The surface covered by this antibody Fv lay on Rpo6, a subunit of archaeal DNA-directed RNA polymerase. It took in the target's N-terminal loop, parts of two helices, and a leucine-rich loop following the later helix, so charged residues and exposed backbone sat beside hydrophobic side chains. All structures and outcomes here were computed, and none was measured in a laboratory.

Target sequence: MNPKYTKYEKARVIGARALQLAMGAPLILKLSPKDLKKIKFNPVTIAKRELLEGLLPLNIKRPLPYRH

Starting design: VH: QVQLQESGPGLVKPSETLSLTCTVSGGYMDFQLWSWIRQPPGKGLEWIGYIDSRGNSNYNPSLRSRVTISVDTSKNQFSLKLSSVTAADTAVYYCARHSQKDEDSYTGLGIWGQGTMVTVSS VL: DIQMTQSPSSLSASVGDRVTITCQASQDISNSLNWYQQKPGKAPKLLIYDASSLETGVPSRFSGSGSGTDFTFTISSLQPEDIATYYCQQNYNGILTFGLGTKVDIK

Computed backbone of the complex, before any changes:
């Protein structure tokens, strides 16, 4: 049996996506303005929902600091 | 939005291998569980097996000796092979994705393909 | 293997009636029981998961209850669009088993 996904792998993906969102990346989830207010535009909460919906890959990249 | 589409031959000769592919669009296979289900005409649903994106699979014990499910994450696809088919294997075949209520739990089959009819006939 | 006994196999009811379908597992499956609706020519649709949790977008007239071995699915007021076959399905221990289905008709 191949290794299952670890909590650290999931946490890394959620963290990377939350950072993308915090730096201004568009949402992949289709949430109403009302639903966004309920979660207070929290990037971690949004990223967790995106993971559960199969919208994030294992190999997601963290954003790099902008430099030309 | 995540969508699933079955593809493969609609007609298979007895004793041959039935081979189907499910193509996933609008999402990724990582962290998810993917199933095949079939339904003979006029009859109920029968689960065939599931697979994750790392190749871990589990099969219905009644079919296990004839079933192989595989995954190709580079193509965003998973596939079914059912060997030594007979007329009893004539059915609509569906692919589906398991839903998750949290990061550690799968629930029911929340997203389904539209199904493809496979007839076993000479 | 866990076997699912679903009853009745078919039923007929009038619009507005309360409809009840039962499912019995051959062993304790906790709340690992889901309900699906399938209309003719279409893929099944998940209505209820974990025995009683309503899937997003599913009308509130659909409900589920039970735990252990005995489970109930209820349509509180049958509508014409509810003509379908309904299936229970257990997912305890990584094996999925469907009940044989209940065909629901109007009249």
């Amino acid at each position: 049996m191949n290794p299952k996904y670890t909590k650290y792998e999931k946490a890394r993906v959620i963290g990377a996506r939350a950072l993308q969102l915090a730096m201004g990346a568009p949402l992949i989830l289709k949430l109403s303005p009302k639903d966004l207010k309920k979660i207070k535009f929290n990037p971690v909460t949004i990223a967790k929902r995106e993971l559960l919906e199969g919208l994030l890959p294992l190999n997601i990249k963290r954003p790099l600091p902008y430099r030309h | 939005q995540v969508q699933l589409q079955e593809s493969g031959p609609g007609l298979v000769k007895p004793s041959e291998t039935l081979s189907l592919t499910c193509t996933v669009s609008g999402g990724y296979m990582d962290f998810q569980l993917w199933s095949w289900i079939r339904q003979p005409p006029g009859k109920g649903l029968e689960w065939i097996g599931y697979i994750d994106s790392r190749g871990n699979s589990n099969y219905n014990p009644s079919l296990r000796s004839r079933v192989t499910i595989s995954v190709d994450t580079s193509k965003n696809q998973f596939s079914l092979k059912l060997s030594s088919v007979t007329a009893a294997d004539t059915a609509v075949y569906y692919c589906a994705r398991h839903s998750q209520k949290d990061e550690d739990s799968y629930t029911g089959l929340g997203i389904w393909g539209q199904g493809t009819m496979v007839t076993v006939s000479s | 293997d866990i076997q699912m006994t679903q009853s009745p196999s078919s039923l007929s009811a009038s619009v507005g009636d309360r409809v009840t379908i039962t499912c019995q597992a051959s062993q304790d499956i906790s709340n690992s029981l889901n309900w699906y609706q399938q209309k003719p020519g279409k893929a099944p649709k998940l209505l209820i998961y974990d025995a009683s949790s309503l899937e997003t977008g599913v009308p509130s007239r659909f409900s589920g209850s039970g735990s252990g071995t005995d489970f109930t699915f209820t349509i509180s007021s049958l509508q014409p669009e509810d003509i379908a076959t309904y299936y229970c399905q257990q997912n305890y221990n990584g094996i999925l088993t469907f009940g044989l289905g209940t065909k629901v008709d109007i009249k």

HC and LC denote the binder's heavy and light chains, each numbered sequentially. Each variant was built on, and compared with, the best design so far, called the reference.

The first variant had isoleucine in place of HC Phe31, glutamate in place of HC Gln100 and serine in place of HC Asp102. The phenylalanine had packed against target Tyr5, Lys10, Val13, Leu51 and Leu58, while the glutamine rested on target Leu52 and the aspartate grazed it. Predicted binding was greatly reduced, and no reliable complex emerged. Losing a ring that bridged so much of the site was a plausible cause, though the edits were not separated.

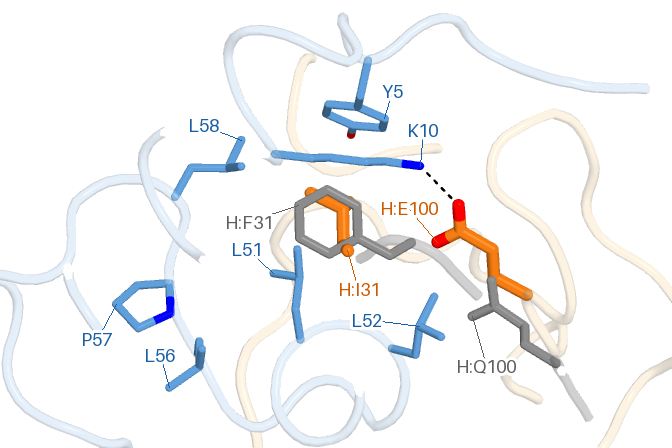
Isoleucine in place of HC Phe31 and glutamate in place of HC Gln100 are shown near target Tyr5, Lys10, Leu51 and Leu52, with old side chains gray, new ones orange and target residues blue. Each close-up shows one of several predicted models, with close polar atoms joined by dashes; the text goes by what most predictions agree on, which may be fewer bonds.

Next came serine in place of HC Tyr28, a CDR-H1 residue that lay across target Leu55, Leu56 and Pro57 and formed a backbone-to-backbone hydrogen bond with target Gly54. The edit was predicted to diminish binding, and the binder's position became uncertain. Serine could offer the same backbone groups, but probably too little surface to cover this hydrophobic loop.

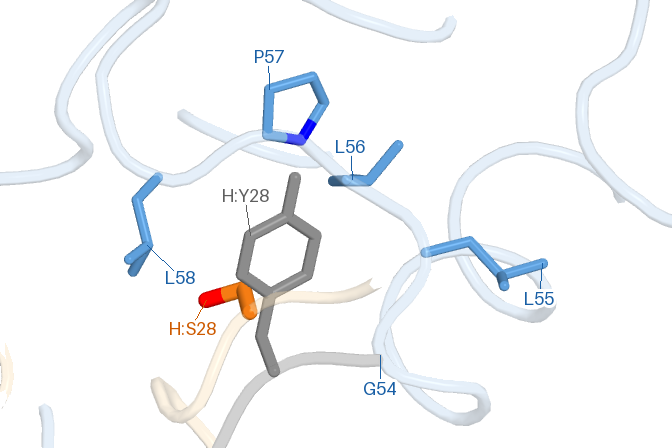
Serine in place of HC Tyr28 is shown with target Gly54, Leu55, Leu56 and Pro57.

Another variant put glutamine in place of HC Gly26, which only brushed target Leu55. Predicted binding was essentially unchanged, and the starting design remained the reference. The glutamine made equally little contact, suggesting spare room at this edge of the interface.

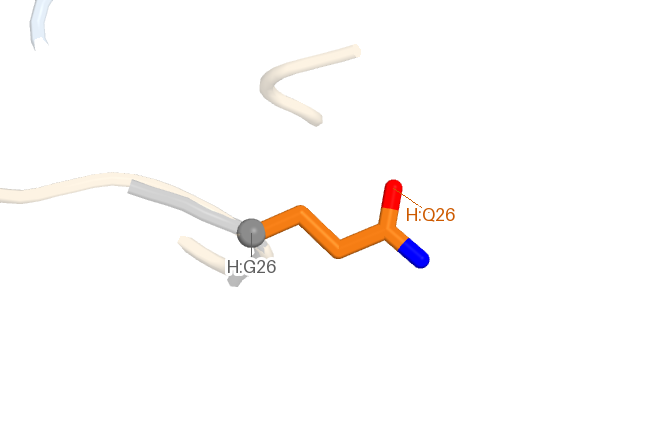
Glutamine in place of HC Gly26 is shown, with no target residue near enough to draw.

Glutamine in place of HC Gly27 was then combined with isoleucine in place of HC Ser53 and methionine in place of HC Arg54. The glycine had skimmed target Gly54, and the serine had hydrogen-bonded to target Tyr5. The arginine, in CDR-H2, had formed a salt bridge with target Glu9, packed on target Tyr5 and hydrogen-bonded to target Asn2 and the backbone of Lys4. Computed binding went down sharply, with no dependable pose. Hydrophobic side chains seemed ill suited to this polar network, although no single edit could be blamed.

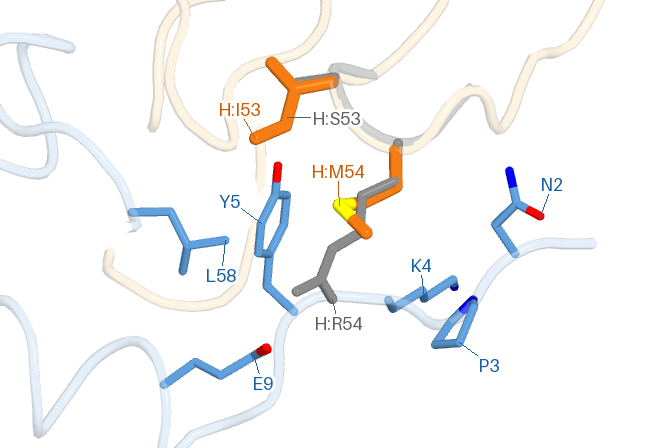
Methionine in place of HC Arg54 and isoleucine in place of HC Ser53 are overlaid on the reference pose near target Asn2, Lys4, Tyr5 and Glu9.

Glutamine in place of HC Gly27 also appeared alongside arginine in place of HC Tyr28 and glutamate in place of HC Asp102. The tyrosine had covered target Leu55 through Pro57, whereas the glycine and aspartate had only fringe contacts with target Gly54 and Leu52, respectively. By the model, this variant was far less likely to bind, and it could not be placed with confidence. Removing the aromatic cover may have contributed.

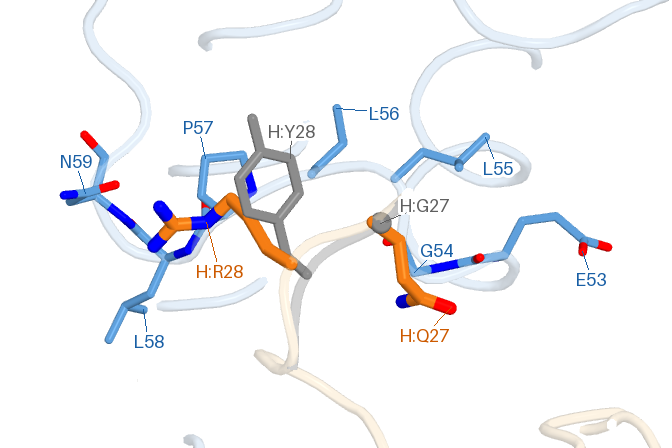
Arginine in place of HC Tyr28 and glutamine in place of HC Gly27 are overlaid on the reference pose beside target Gly54, Leu55, Leu56 and Pro57.

A single edit followed, lysine in place of HC Tyr28, again exchanging the ring that lay on the target's leucine-rich loop. It was predicted to be strongly deleterious and left no convincing pose. Together with the serine result, this suggested that the loop favored a broad, flat surface, which a long, flexible, charged chain could not supply.

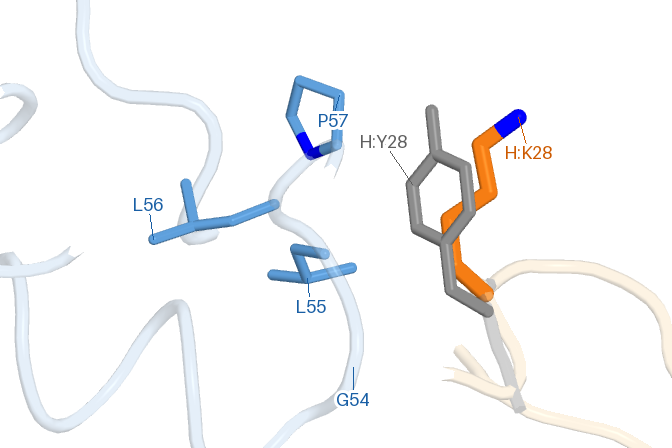
Lysine in place of HC Tyr28 is shown with target Gly54, Leu55, Leu56 and Pro57.

Glutamate in place of HC Arg54 reversed the charge of the residue that paired with target Glu9 and held the target's N-terminal loop. Computed binding fell steeply, and no trustworthy arrangement was found. The glutamate would probably repel target Glu9, and it could not replace arginine's side chain as a hydrogen-bond donor.

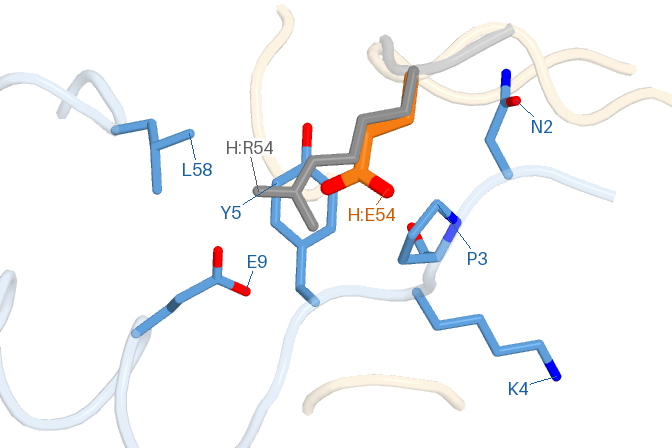
Glutamate in place of HC Arg54 is overlaid on the reference pose near target Asn2, Lys4, Tyr5 and Glu9.

In CDR-H3, tyrosine was tried in place of HC Lys101, which scarcely reached target Leu52. The edit was predicted to boost binding, and it was carried into the new reference. The tyrosine also hardly met that leucine. Elsewhere, HC Ser53 gained a backbone hydrogen bond to target Tyr5, while HC Arg54 and HC Asn56 lost contacts with target Asn2. These shifts did not clearly explain the gain.

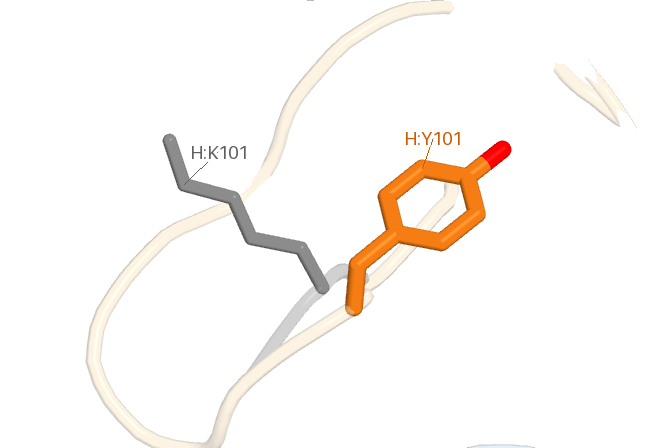
Tyrosine in place of HC Lys101 is shown, with no target residue close enough to appear.

The next variant carried phenylalanine in place of HC Tyr50, asparagine in place of HC Ser53 and phenylalanine in place of HC Tyr106. The tyrosines had lightly touched target Met1 and Tyr5, respectively, and the serine had hydrogen-bonded to target Tyr5 through both side chain and backbone. Predicted binding was much reduced, with no settled pose. A larger residue at HC position 53 may have crowded the site, but the missing tyrosine hydroxyls could also have mattered.

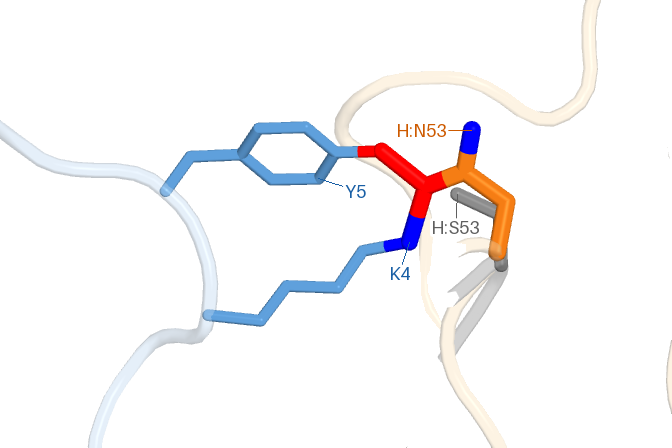
Asparagine in place of HC Ser53 is shown beside target Lys4 and Tyr5.

Serine in place of HC Gly26, phenylalanine in place of HC Asp52 and lysine in place of LC Gly94 were tested together. The aspartate had packed on target Lys4 and Tyr5, while the HC glycine grazed target Leu55 and the LC glycine grazed target Met1. Computed binding went down. The serine stayed peripheral, the phenylalanine packed on target Pro3 instead, and the lysine found no stable partner. HC Ser53 also lost its backbone bond to target Tyr5. Removing a negative charge and adding a positive one near target Lys4 may have been unfavorable.

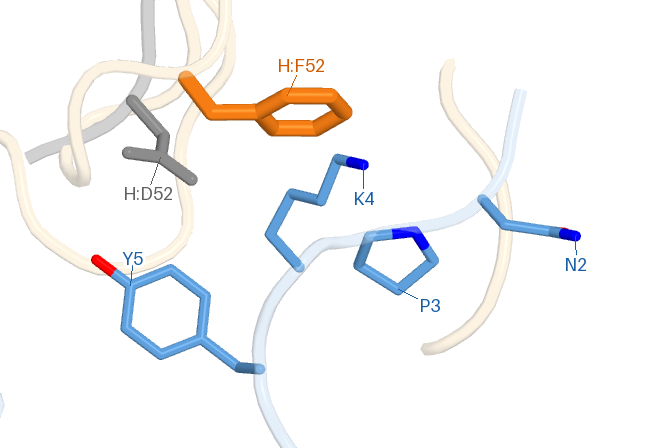
Phenylalanine in place of HC Asp52 is shown with target Asn2, Pro3, Lys4 and Tyr5.

Another combination placed asparagine in place of HC Ser57, leucine in place of HC Glu103 and aspartate in place of LC Gly94. The serine had no lasting target contact, the glutamate's backbone hydrogen-bonded to target Lys10, and the glycine just reached target Met1. This variant was more likely to bind, by the model, and all three edits entered the reference. The leucine kept the backbone bond and added packing against target Lys10, Ile14, Lys48 and Leu52, where the lysines' hydrocarbon stems could extend a hydrophobic patch. The aspartate formed a salt bridge with target Lys4, and the asparagine remained out of contact. Either new interaction could have helped, but neither was isolated.

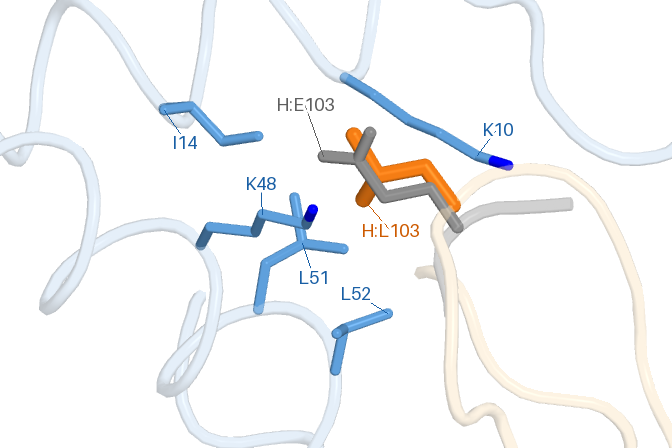
Leucine in place of HC Glu103 is shown among target Lys10, Ile14, Lys48 and Leu52.

Isoleucine was then put in place of HC Arg97, which hydrogen-bonded to the backbone of target Glu53. The edit was predicted to diminish binding greatly. Isoleucine made no sustained target contact, and HC Asp52 lost its packing on target Tyr5, although HC Tyr50 now packed on target Met1. The position apparently needed arginine's reach and its ability to donate hydrogen bonds.

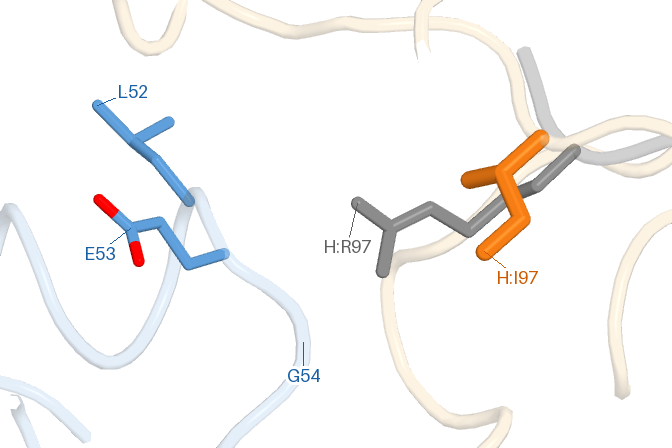
Isoleucine in place of HC Arg97 is shown near target Leu52, Glu53 and Gly54.

Tyrosine in place of HC Phe31 added a hydroxyl to the ring packed among target Tyr5, Lys10, Val13, Leu51 and Leu58, at a position whose backbone also bonded to target Tyr5. Predicted binding dropped by a large margin. The tyrosine hydrogen-bonded to the backbone of target Leu58, but gave up the backbone bond to Tyr5 and the packing on Lys10. HC Gln100 gained a hydrogen bond to target Lys10, while HC Leu103 lost target Leu52. The pocket seemed too closely fitted to take the hydroxyl without rearranging, a cost that new hydrogen bonds did not repay.

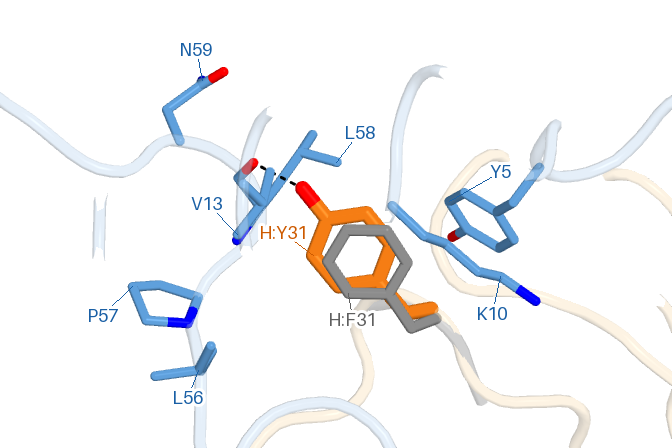
Tyrosine in place of HC Phe31 is shown with target Tyr5, Lys10, Val13 and Leu58.

Valine in place of HC Phe31 came with serine in place of HC Gly27 and tyrosine in place of LC Asp94. The phenylalanine had filled the pocket just described, the glycine had brushed target Gly54, and the aspartate had paired with target Lys4. The set was predicted to be highly deleterious. Valine kept the backbone bond to target Tyr5 but packed only on target Leu51 and Leu58. The serine made glancing contacts, the tyrosine held none steadily, and HC Asp30 lost target Pro57. An underfilled pocket and a missing salt bridge were both plausible causes.

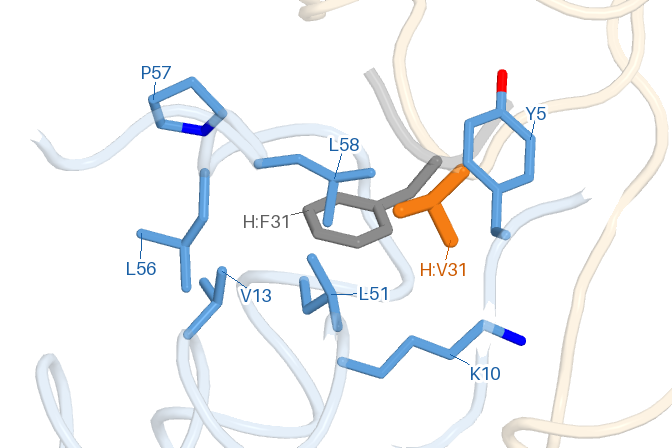
Valine in place of HC Phe31 is shown with target Tyr5, Lys10, Val13, Leu51 and Leu58.

Glycine in place of HC Ser53 removed the side chain from a residue that hydrogen-bonded to target Tyr5. Computed binding went up, and this variant became the reference. The glycine made little contact, but HC Asp30 now packed on and hydrogen-bonded to target Tyr5, and HC Phe31 added packing on target Glu9. In exchange, HC Asp30 lost target Pro57 and its bond to the Leu58 backbone, and HC Phe31 lost its backbone bond to target Tyr5. The freed space perhaps let that tyrosine settle against CDR-H1, consistent with the poor predictions for variants containing larger residues here.

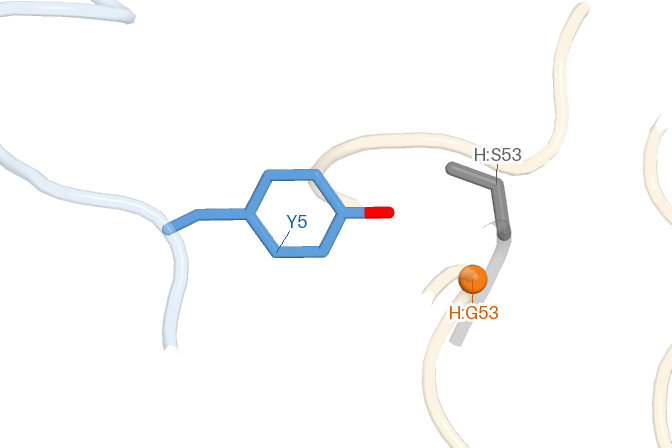
Glycine in place of HC Ser53 is shown next to target Tyr5.

Isoleucine in place of HC Asp30 was joined by serine in place of HC Asn57 and histidine in place of HC Tyr101. The aspartate had hydrogen-bonded to target Tyr5 and packed on it and Leu58, the asparagine had no regular partner, and the tyrosine grazed target Leu52. The model made this variant much less likely to bind. Isoleucine kept the packing without the hydrogen bond, serine's backbone bonded to target Asn2, and histidine stayed marginal. Despite other new contacts, HC Arg54 and HC Asn56 lost hydrogen bonds to the target's N-terminal loop. That disturbed network may have explained the decline, which could not be assigned to one edit.

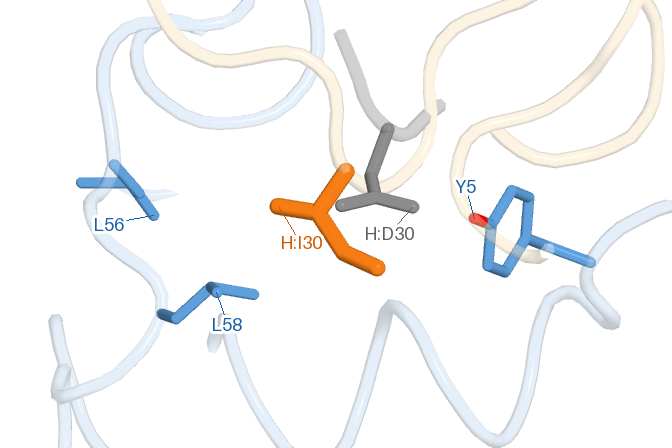
Isoleucine in place of HC Asp30 is shown near target Tyr5, Leu56 and Leu58.

The best design overall was therefore the variant that introduced HC Gly53, which also carried HC Asn57, HC Tyr101, HC Leu103 and LC Asp94. Its predicted binding was greatly improved over the start, and its interface was modelled with confidence.

Final design: VH: QVQLQESGPGLVKPSETLSLTCTVSGGYMDFQLWSWIRQPPGKGLEWIGYIDGRGNNNYNPSLRSRVTISVDTSKNQFSLKLSSVTAADTAVYYCARHSQYDLDSYTGLGIWGQGTMVTVSS VL: DIQMTQSPSSLSASVGDRVTITCQASQDISNSLNWYQQKPGKAPKLLIYDASSLETGVPSRFSGSGSGTDFTFTISSLQPEDIATYYCQQNYNDILTFGLGTKVDIK

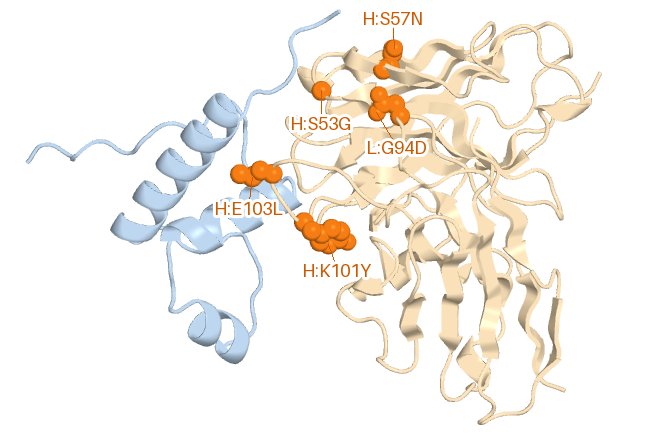
The whole final complex is shown with the target pale blue, the binder pale orange and side chains that differ from the start as orange spheres.

The predictions favored a binder anchored by two aromatic rings: tyrosine at HC 28 across target Leu55 through Pro57, and phenylalanine at HC 31 in the pocket around target Val13, Leu51 and Leu58. They also favored arginines at HC 54 and HC 97, which paired with target Glu9 and Glu53, respectively, and bonded to exposed backbone. Glycine was preferred at HC 53 beside target Tyr5, where HC Asp30 supplied a hydrogen bond, and tyrosine was preferred to lysine at HC 101 for unclear reasons. Leucine at HC 103 and aspartate at LC 94 were supported only as part of a group, and the aspartate's salt bridge was not among the final design's main contacts. The changes to avoid, by these predictions, were small or positively charged replacements at HC 28, an added hydroxyl or probably a smaller side chain at HC 31, loss of either arginine, and probably added bulk at HC 53.